Designing a minibinder against 3-demethoxyubiquinol 3-hydroxylase

The target is 3-demethoxyubiquinol 3-hydroxylase from a Hyphomonadaceae bacterium, or possibly one domain of it. The site is a helical stretch near the end of the chain, largely nonpolar but with several basic side chains.

Target sequence: MRKPRPIAPGNSAGAQIDKARLAQMLRVDHAGEMAAVEIYKAQKAVFARTANTGDIYRQLDAQEKDEIIHKAEFDKILIERGIRPTIMAPIWQPAAWALGTITALMGEKAAHACTEAVEAVIEEHYLSQETELGATEADLRATIQKFREEETKHKDDAIAFGAKEAVGYPILSAFIKAGCRAAIGISQRI

Starting binder, a helical protein of 63 residues: DHISIYWIILDYAYFLMRIGGDDDDVEEILEALLEELEERGDEESERLIEFARDLLREVRARQ

Here is the predicted structure of the unmutated complex.
Amino acid sequence: MRKPRPIAPGNSAGAQIDKARLAQMLRVDHAGEMAAVEIYKAQKAVFARTANTGDIYRQLDAQEKDEIIHKAEFDKILIERGIRPTIMAPIWQPAAWALGTITALMGEKAAHACTEAVEAVIEEHYLSQETELGATEADLRATIQKFREEETKHKDDAIAFGAKEAVGYPILSAFIKAGCRAAIGISQRI
Amino acid sequence: DHISIYWIILDYAYFLMRIGGDDDDVEEILEALLEELEERGDEESERLIEFARDLLREVRARQ
């Protein structure tokens, strides 16, 4: 006996989001915040090795602290809603560490370019989630909006510190953004 | 400035196409890669430029 399979024209069409879609969204958000923490931790480790750990170390430290708070909030939300974290964490964490390390070794402006690219993708992703969440998830939407505004600040600060002046910026930025979007797409499917 | 880095970037773009990555991202990577290689203007870049142009045509045809 063959069941009709629901086909959603486009994703996320309704005013009310189903529980499975909500779990996908929250796993991706949690994984993204965990990866952001790892990127900044790796970059801080590189810059701590220099005699001059001044402004960039403090900036990365402040950004990491924001992402730790974001991750902790999604940890809490996953527990409250009975949602498992992504099984991809053993892959995303080393990938995030490698990205943070390599961009920091390329120099301060490349580290800021990494911040700008990653935060731009996260900003875009959170904005999409805010438009998808309906009135029944108003508190979650407000939380995501607050976090997106903080991610926008990280992106804007990185630009102000010269992210777009990094050597090879067009390729570097496109490379990182494409990787982030691919990781999100994979995480939504599995 | 090593040519091997540009080969890695080309392989990355190809990999993204195979795994269903966003075709707009692949196009942006390939356009940025070609701009840098054409600015180099050296013999080392000629074959890589040919491969990148072929791949760019393929991704544009998919869009």

The site comprises target P170, I171, A174, F175, K177, A178, G179, R181, A182, I186 and R189. Below, residues numbered 170 and above are the target's, and all others are the binder's.

From the binder's first helix, I9 rests against I171, while Y12 lies against F175 and hydrogen-bonds to the backbone of F175 and G179. From the second helix, D25 meets A178 and R181, forming a salt bridge with the latter. E28 contacts A174, I29 contacts A174 and F175, A32 contacts P170 and I171, and E36 contacts I171.

All structures and binding outcomes here come from computation rather than measurement. Each step makes a substitution in the incumbent, the best design so far, and is judged against it.

Where E43P is made, predicted affinity is about preserved. Position 43 lies in the third helix, and neither glutamate nor proline keeps any contact with the target. Proline can disrupt a helix, but no clear cost appears here. The starting design remains the incumbent.

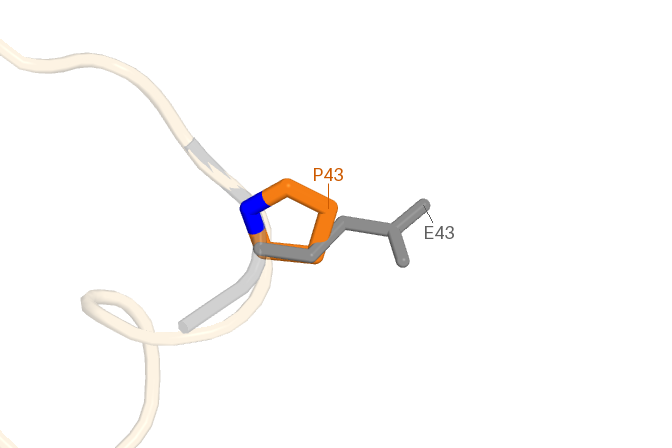
E43P, with no target residue near enough to draw; close-ups show the old side chain in gray, the new one in orange and any target residues in blue. In every panel, a dashed line is a polar contact in that particular model; the discussion ignores those that don't recur across predictions.

The predicted effect of L33I on binding is unfavorable. L33, in the second helix, only grazes target I171, whereas isoleucine settles against it. The closer contact does not explain the loss; perhaps a beta-branched side chain suits this helix less well. L33 stays.

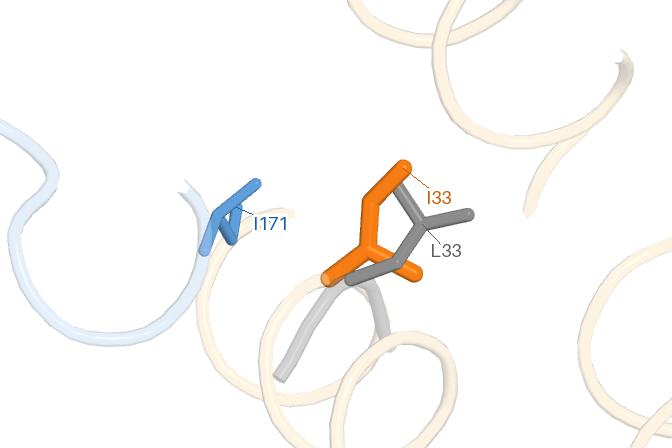
L33I beside target I171.

For E46Q, modelled binding holds roughly steady. Neither side chain at this third-helix position engages the target, which may be why removing the charge matters little. The substitution is not kept.

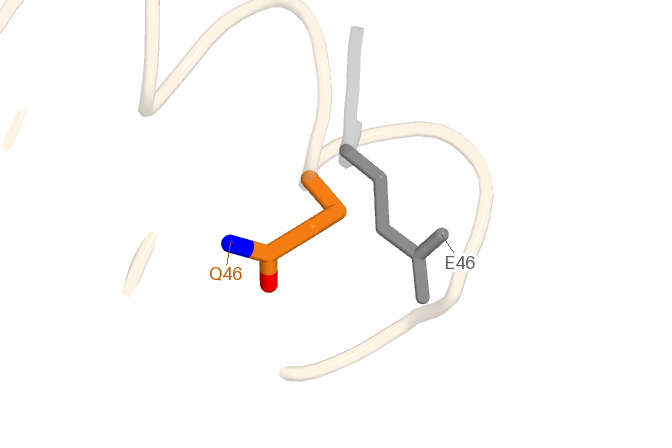
E46Q, with no target residue close enough to show.

With D22E, predicted affinity slips. D22 sits in a loop, in light contact with target R181, and the glutamate variant cannot be placed reliably on the target. Since the charge is unchanged, the shorter aspartate may simply suit the loop's geometry better. D22 is retained.

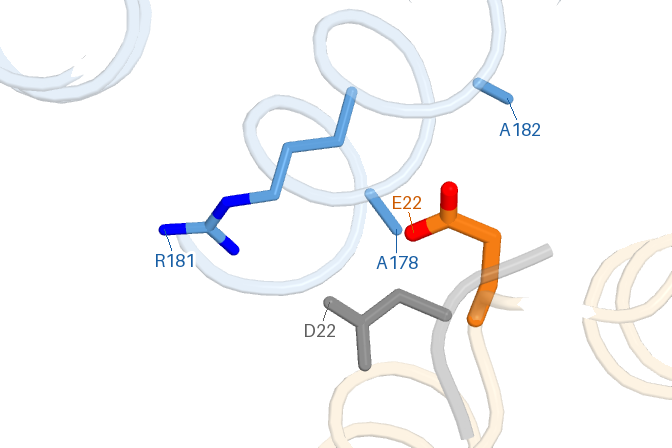
D22E with target A178, R181 and A182.

The computed effect of H2I on binding is favorable. Neither histidine nor isoleucine, at the start of the first helix, has a lasting contact with the target, so the interface offers no direct explanation. The H2I design becomes the incumbent.

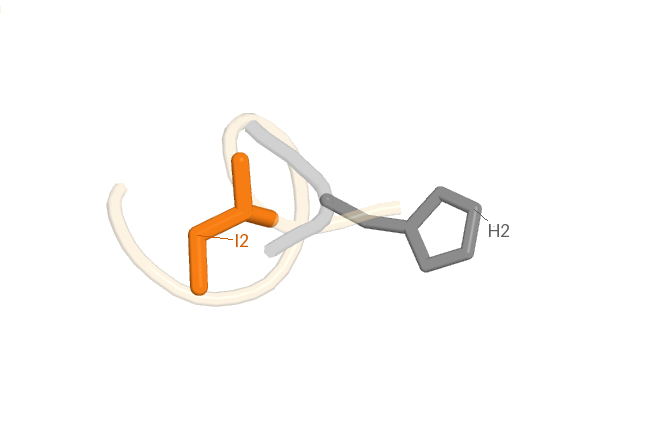
H2I, with no target residue within drawing range.

For I29F, predicted binding deteriorates sharply. I29 fits against target A174 and F175 from the second helix, but with phenylalanine the model finds no dependable binding arrangement. The rigid ring may be the wrong shape for the space between the helices. I29 stays.

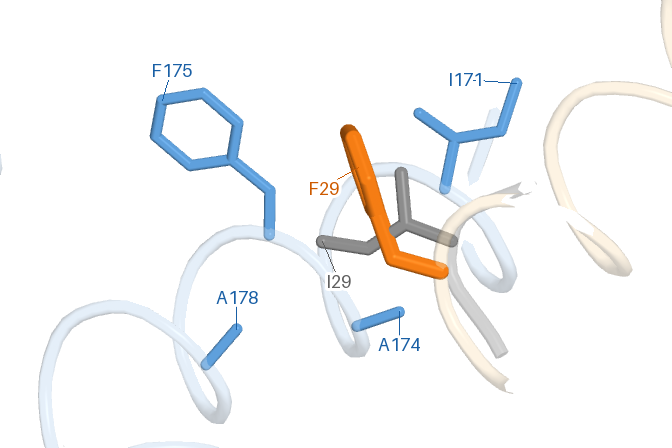
I29F among target I171, A174, F175 and A178.

Where D25F is made, expected affinity falls steeply. Aspartate lies against target A178 and pairs with the positive charge of R181. Phenylalanine is bulky and cannot form that salt bridge, either of which could explain why the variant's placement becomes uncertain. D25 is kept.

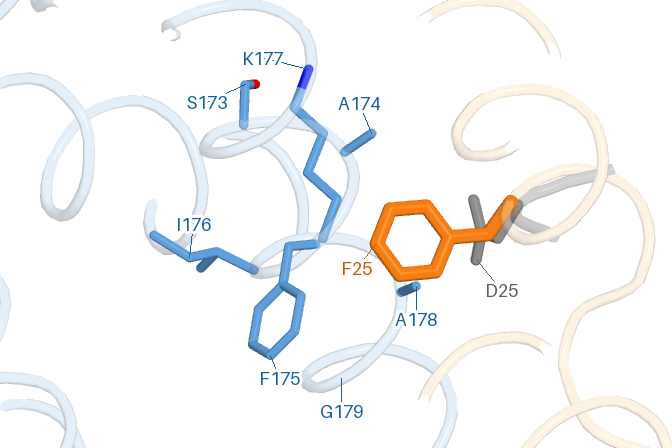
D25F laid onto the earlier design's pose, with target residues S173 through G179.

The predicted effect of A32L on binding is strongly favorable. Leucine contacts the same target residues as alanine, P170 and I171, and its larger side chain probably covers this nonpolar patch more fully. The gain comes even though binder I29 loses its contact with F175. The incumbent now carries H2I/A32L.

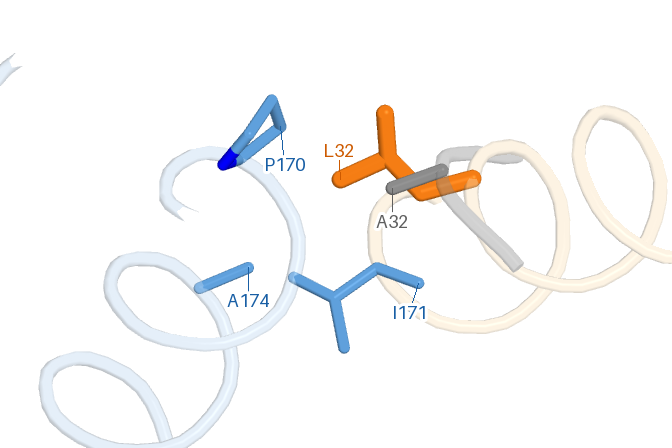
A32L with target P170, I171 and A174.

For L16Q, modelled binding deteriorates greatly. L16, in the first helix, only brushes target A178 and A182, yet the glutamine variant has no well-defined position on the target. A polar amide may be poorly accommodated beside these alanines, or within the binder's own fold. L16 stays.

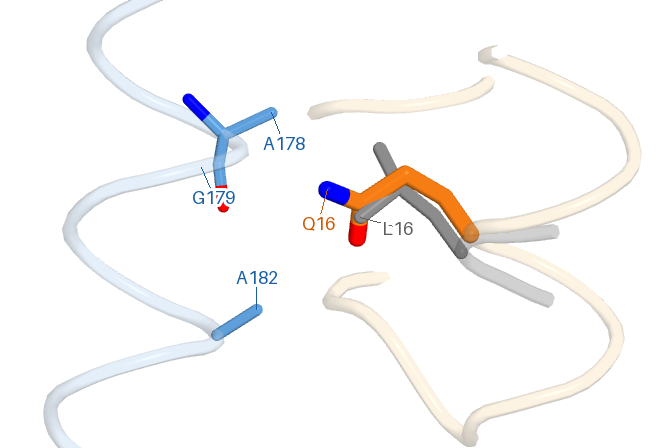
L16Q near target A178, G179 and A182.

With Y12G, predicted affinity drops sharply. Removing the side chain eliminates the hydrogen bonds to the target backbone at F175 and G179 and leaves only a faint contact with F175. Binder L16 now meets F175 and A178, and I29 regains F175, but these contacts evidently do not compensate. Glycine may also loosen the first helix. The incumbent stands.

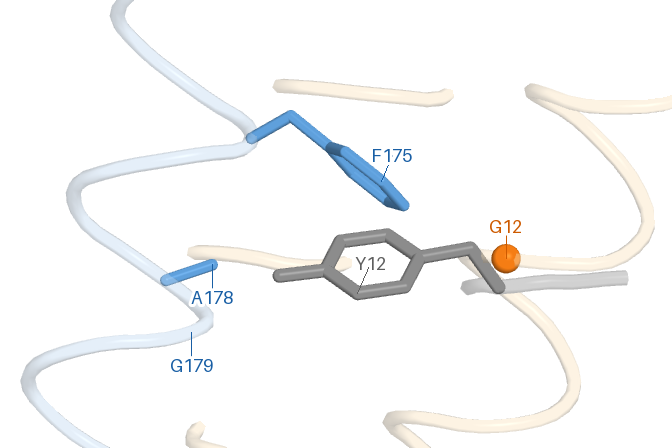
Y12G with target F175, A178 and G179.

The computed effect of Y12N on binding is strongly unfavorable. No reliable complex emerges, so the new contacts are unknown. Asparagine can form hydrogen bonds, but it is probably too short to reach tyrosine's backbone partners, and it has no ring to lay against target F175. Y12 is retained.

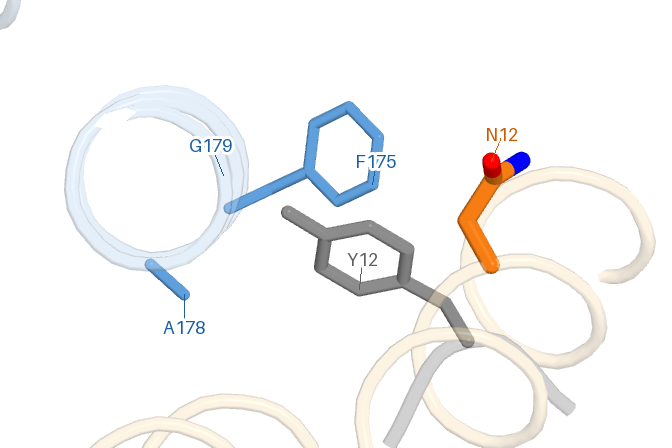
Y12N beside target F175, A178 and G179.

For L32W, predicted binding deteriorates markedly. Tryptophan keeps the contact with target I171 but loses P170, while binder L16 gains A178 and I29 gains I171. Since leucine outperforms both alanine and tryptophan, this patch appears to prefer a nonpolar side chain of intermediate size. L32 stays.

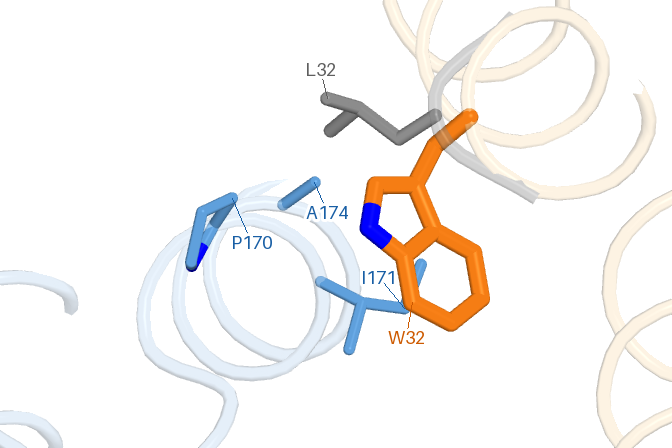
L32W with target P170, I171 and A174.

Where Y12W is made, expected affinity falls a long way. Tryptophan lies against target F175 and G179 and still hydrogen-bonds to the F175 backbone, and binder L16 gains contact with A178. The hydrogen bond to G179 is lost, however, suggesting that an indole cannot reproduce tyrosine's geometry. The substitution is discarded.

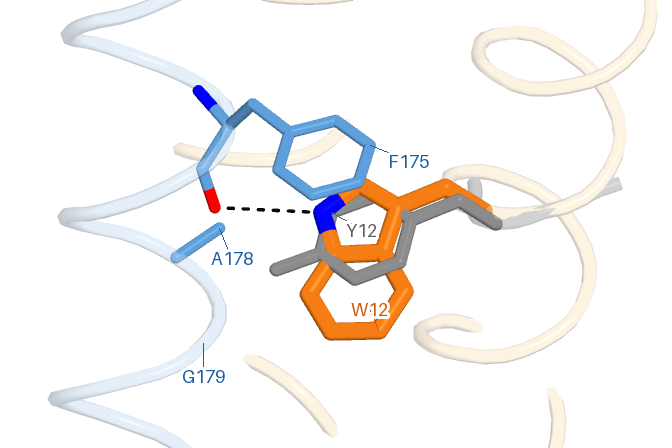
Y12W near target F175, A178 and G179.

The predicted effect of I29T on binding is strongly unfavorable. In the incumbent, I29 rests on target A174; with threonine, the binder's placement is uncertain. Threonine keeps the beta branch but is smaller and polar. Taken with I29F, this suggests that both shape and nonpolar character matter here. I29 is kept.

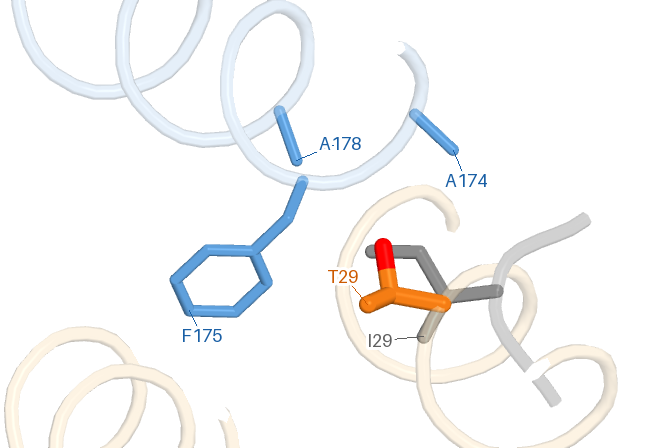
I29T with target A174, F175 and A178.

For L16W, modelled binding deteriorates severely. Leucine's slight contacts with target A178 and A182 give way to a complex that cannot be modelled with confidence. As glutamine also fares badly, the position seems to need a side chain that is both nonpolar and moderate in size. L16 remains.

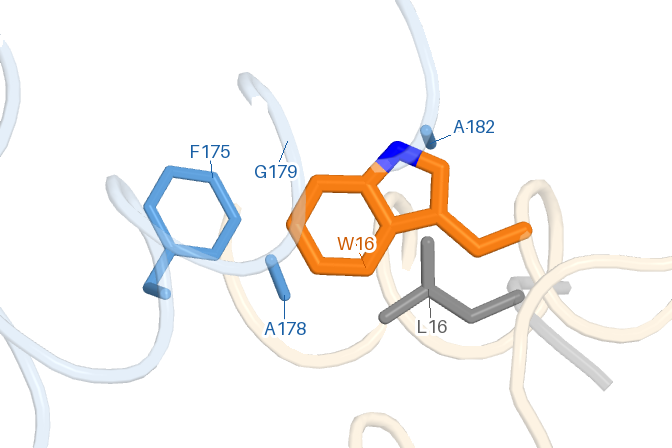
L16W among target F175, A178, G179 and A182.

With D25Q, predicted affinity drops steeply, and the variant finds no trustworthy fit. Glutamine is polar but neutral, so it cannot replace aspartate's salt bridge with target R181. Loss of charge is common to D25Q and D25F and is a likely cause, although both also add size. D25 stays.

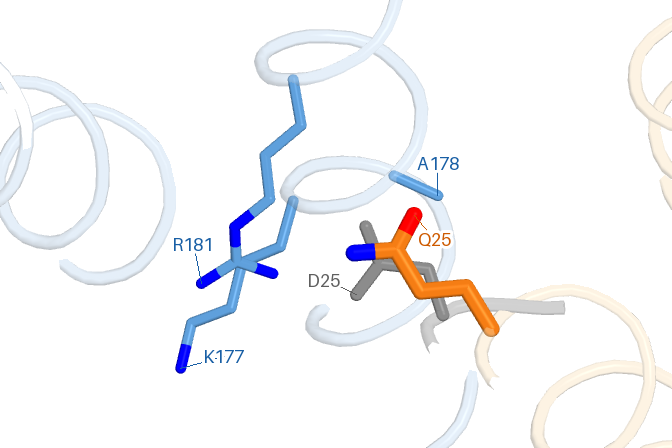
D25Q with target K177, A178 and R181.

The computed effect of I19E on binding is unfavorable. I19, in the first helix, skims target A182, I186 and R189. Glutamate holds no consistent contact, even with the oppositely charged R189, so the substitution may give up a little nonpolar contact for nothing in return. I19 is retained.

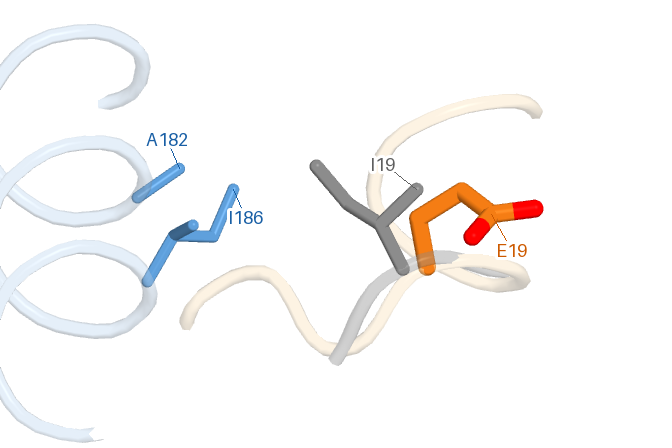
I19E beside target A182 and I186.

For Y12F, predicted binding deteriorates sharply. The ring still lies against target F175 and now meets A178, and binder L33 gains contact with I171, but the hydrogen bonds to the target backbone disappear. Phenylalanine lacks only tyrosine's hydroxyl, which points to that group as a major contributor. The incumbent is unchanged.

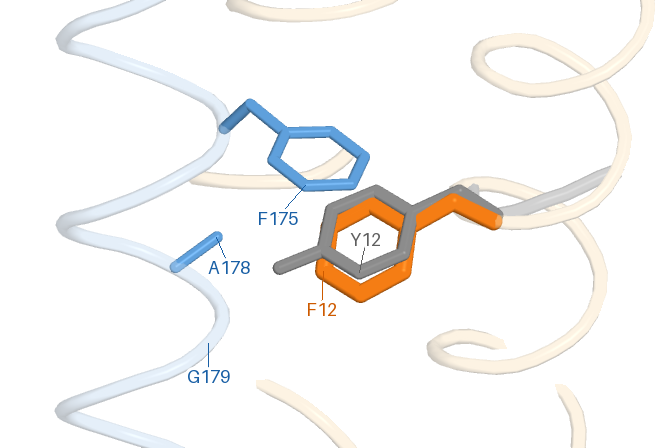
Y12F with target F175, A178 and G179.

The best design overall is H2I/A32L. Its interface is modelled with confidence, and it is predicted to bind far better than the starting design.

Final sequence: DIISIYWIILDYAYFLMRIGGDDDDVEEILELLLEELEERGDEESERLIEFARDLLREVRARQ

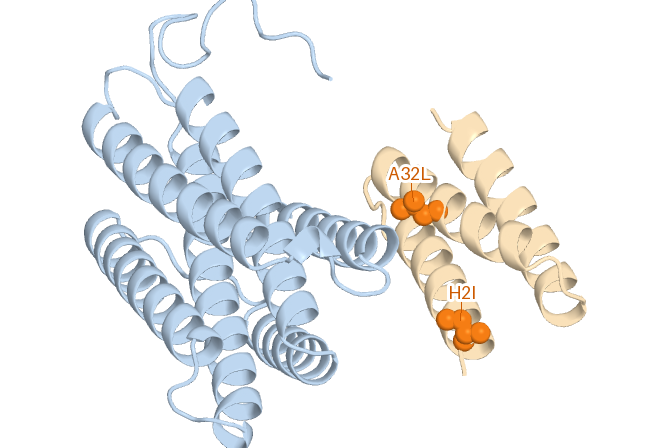
The whole final complex, with the target in pale blue, the binder in pale orange and the side chains changed by H2I/A32L as orange spheres.

The predictions favor a binder that lays two helices along this site, with positions 12, 25, 29 and 32 carrying the interface. Position 12 wants tyrosine, whose ring meets target F175 and whose hydroxyl presumably supplies the hydrogen bonds to the backbone at F175 and G179. Position 25 wants aspartate opposite R181. Positions 29 and 32 want medium-sized aliphatic side chains: isoleucine against A174, and leucine over P170 and I171. Binder I9, E28 and E36 also contact the target, but their preferences are untested.

Around this center, the predictions favor keeping L16, I19, D22 and L33, light as their contacts are, and they favor isoleucine at position 2 for reasons the contacts do not reveal. They argue against large aromatic side chains at 16, 25, 29 and 32, polar replacements at 16, 19 and 29, and loss of the charge at 25. At position 12, even phenylalanine and tryptophan are predicted to be poor replacements for tyrosine.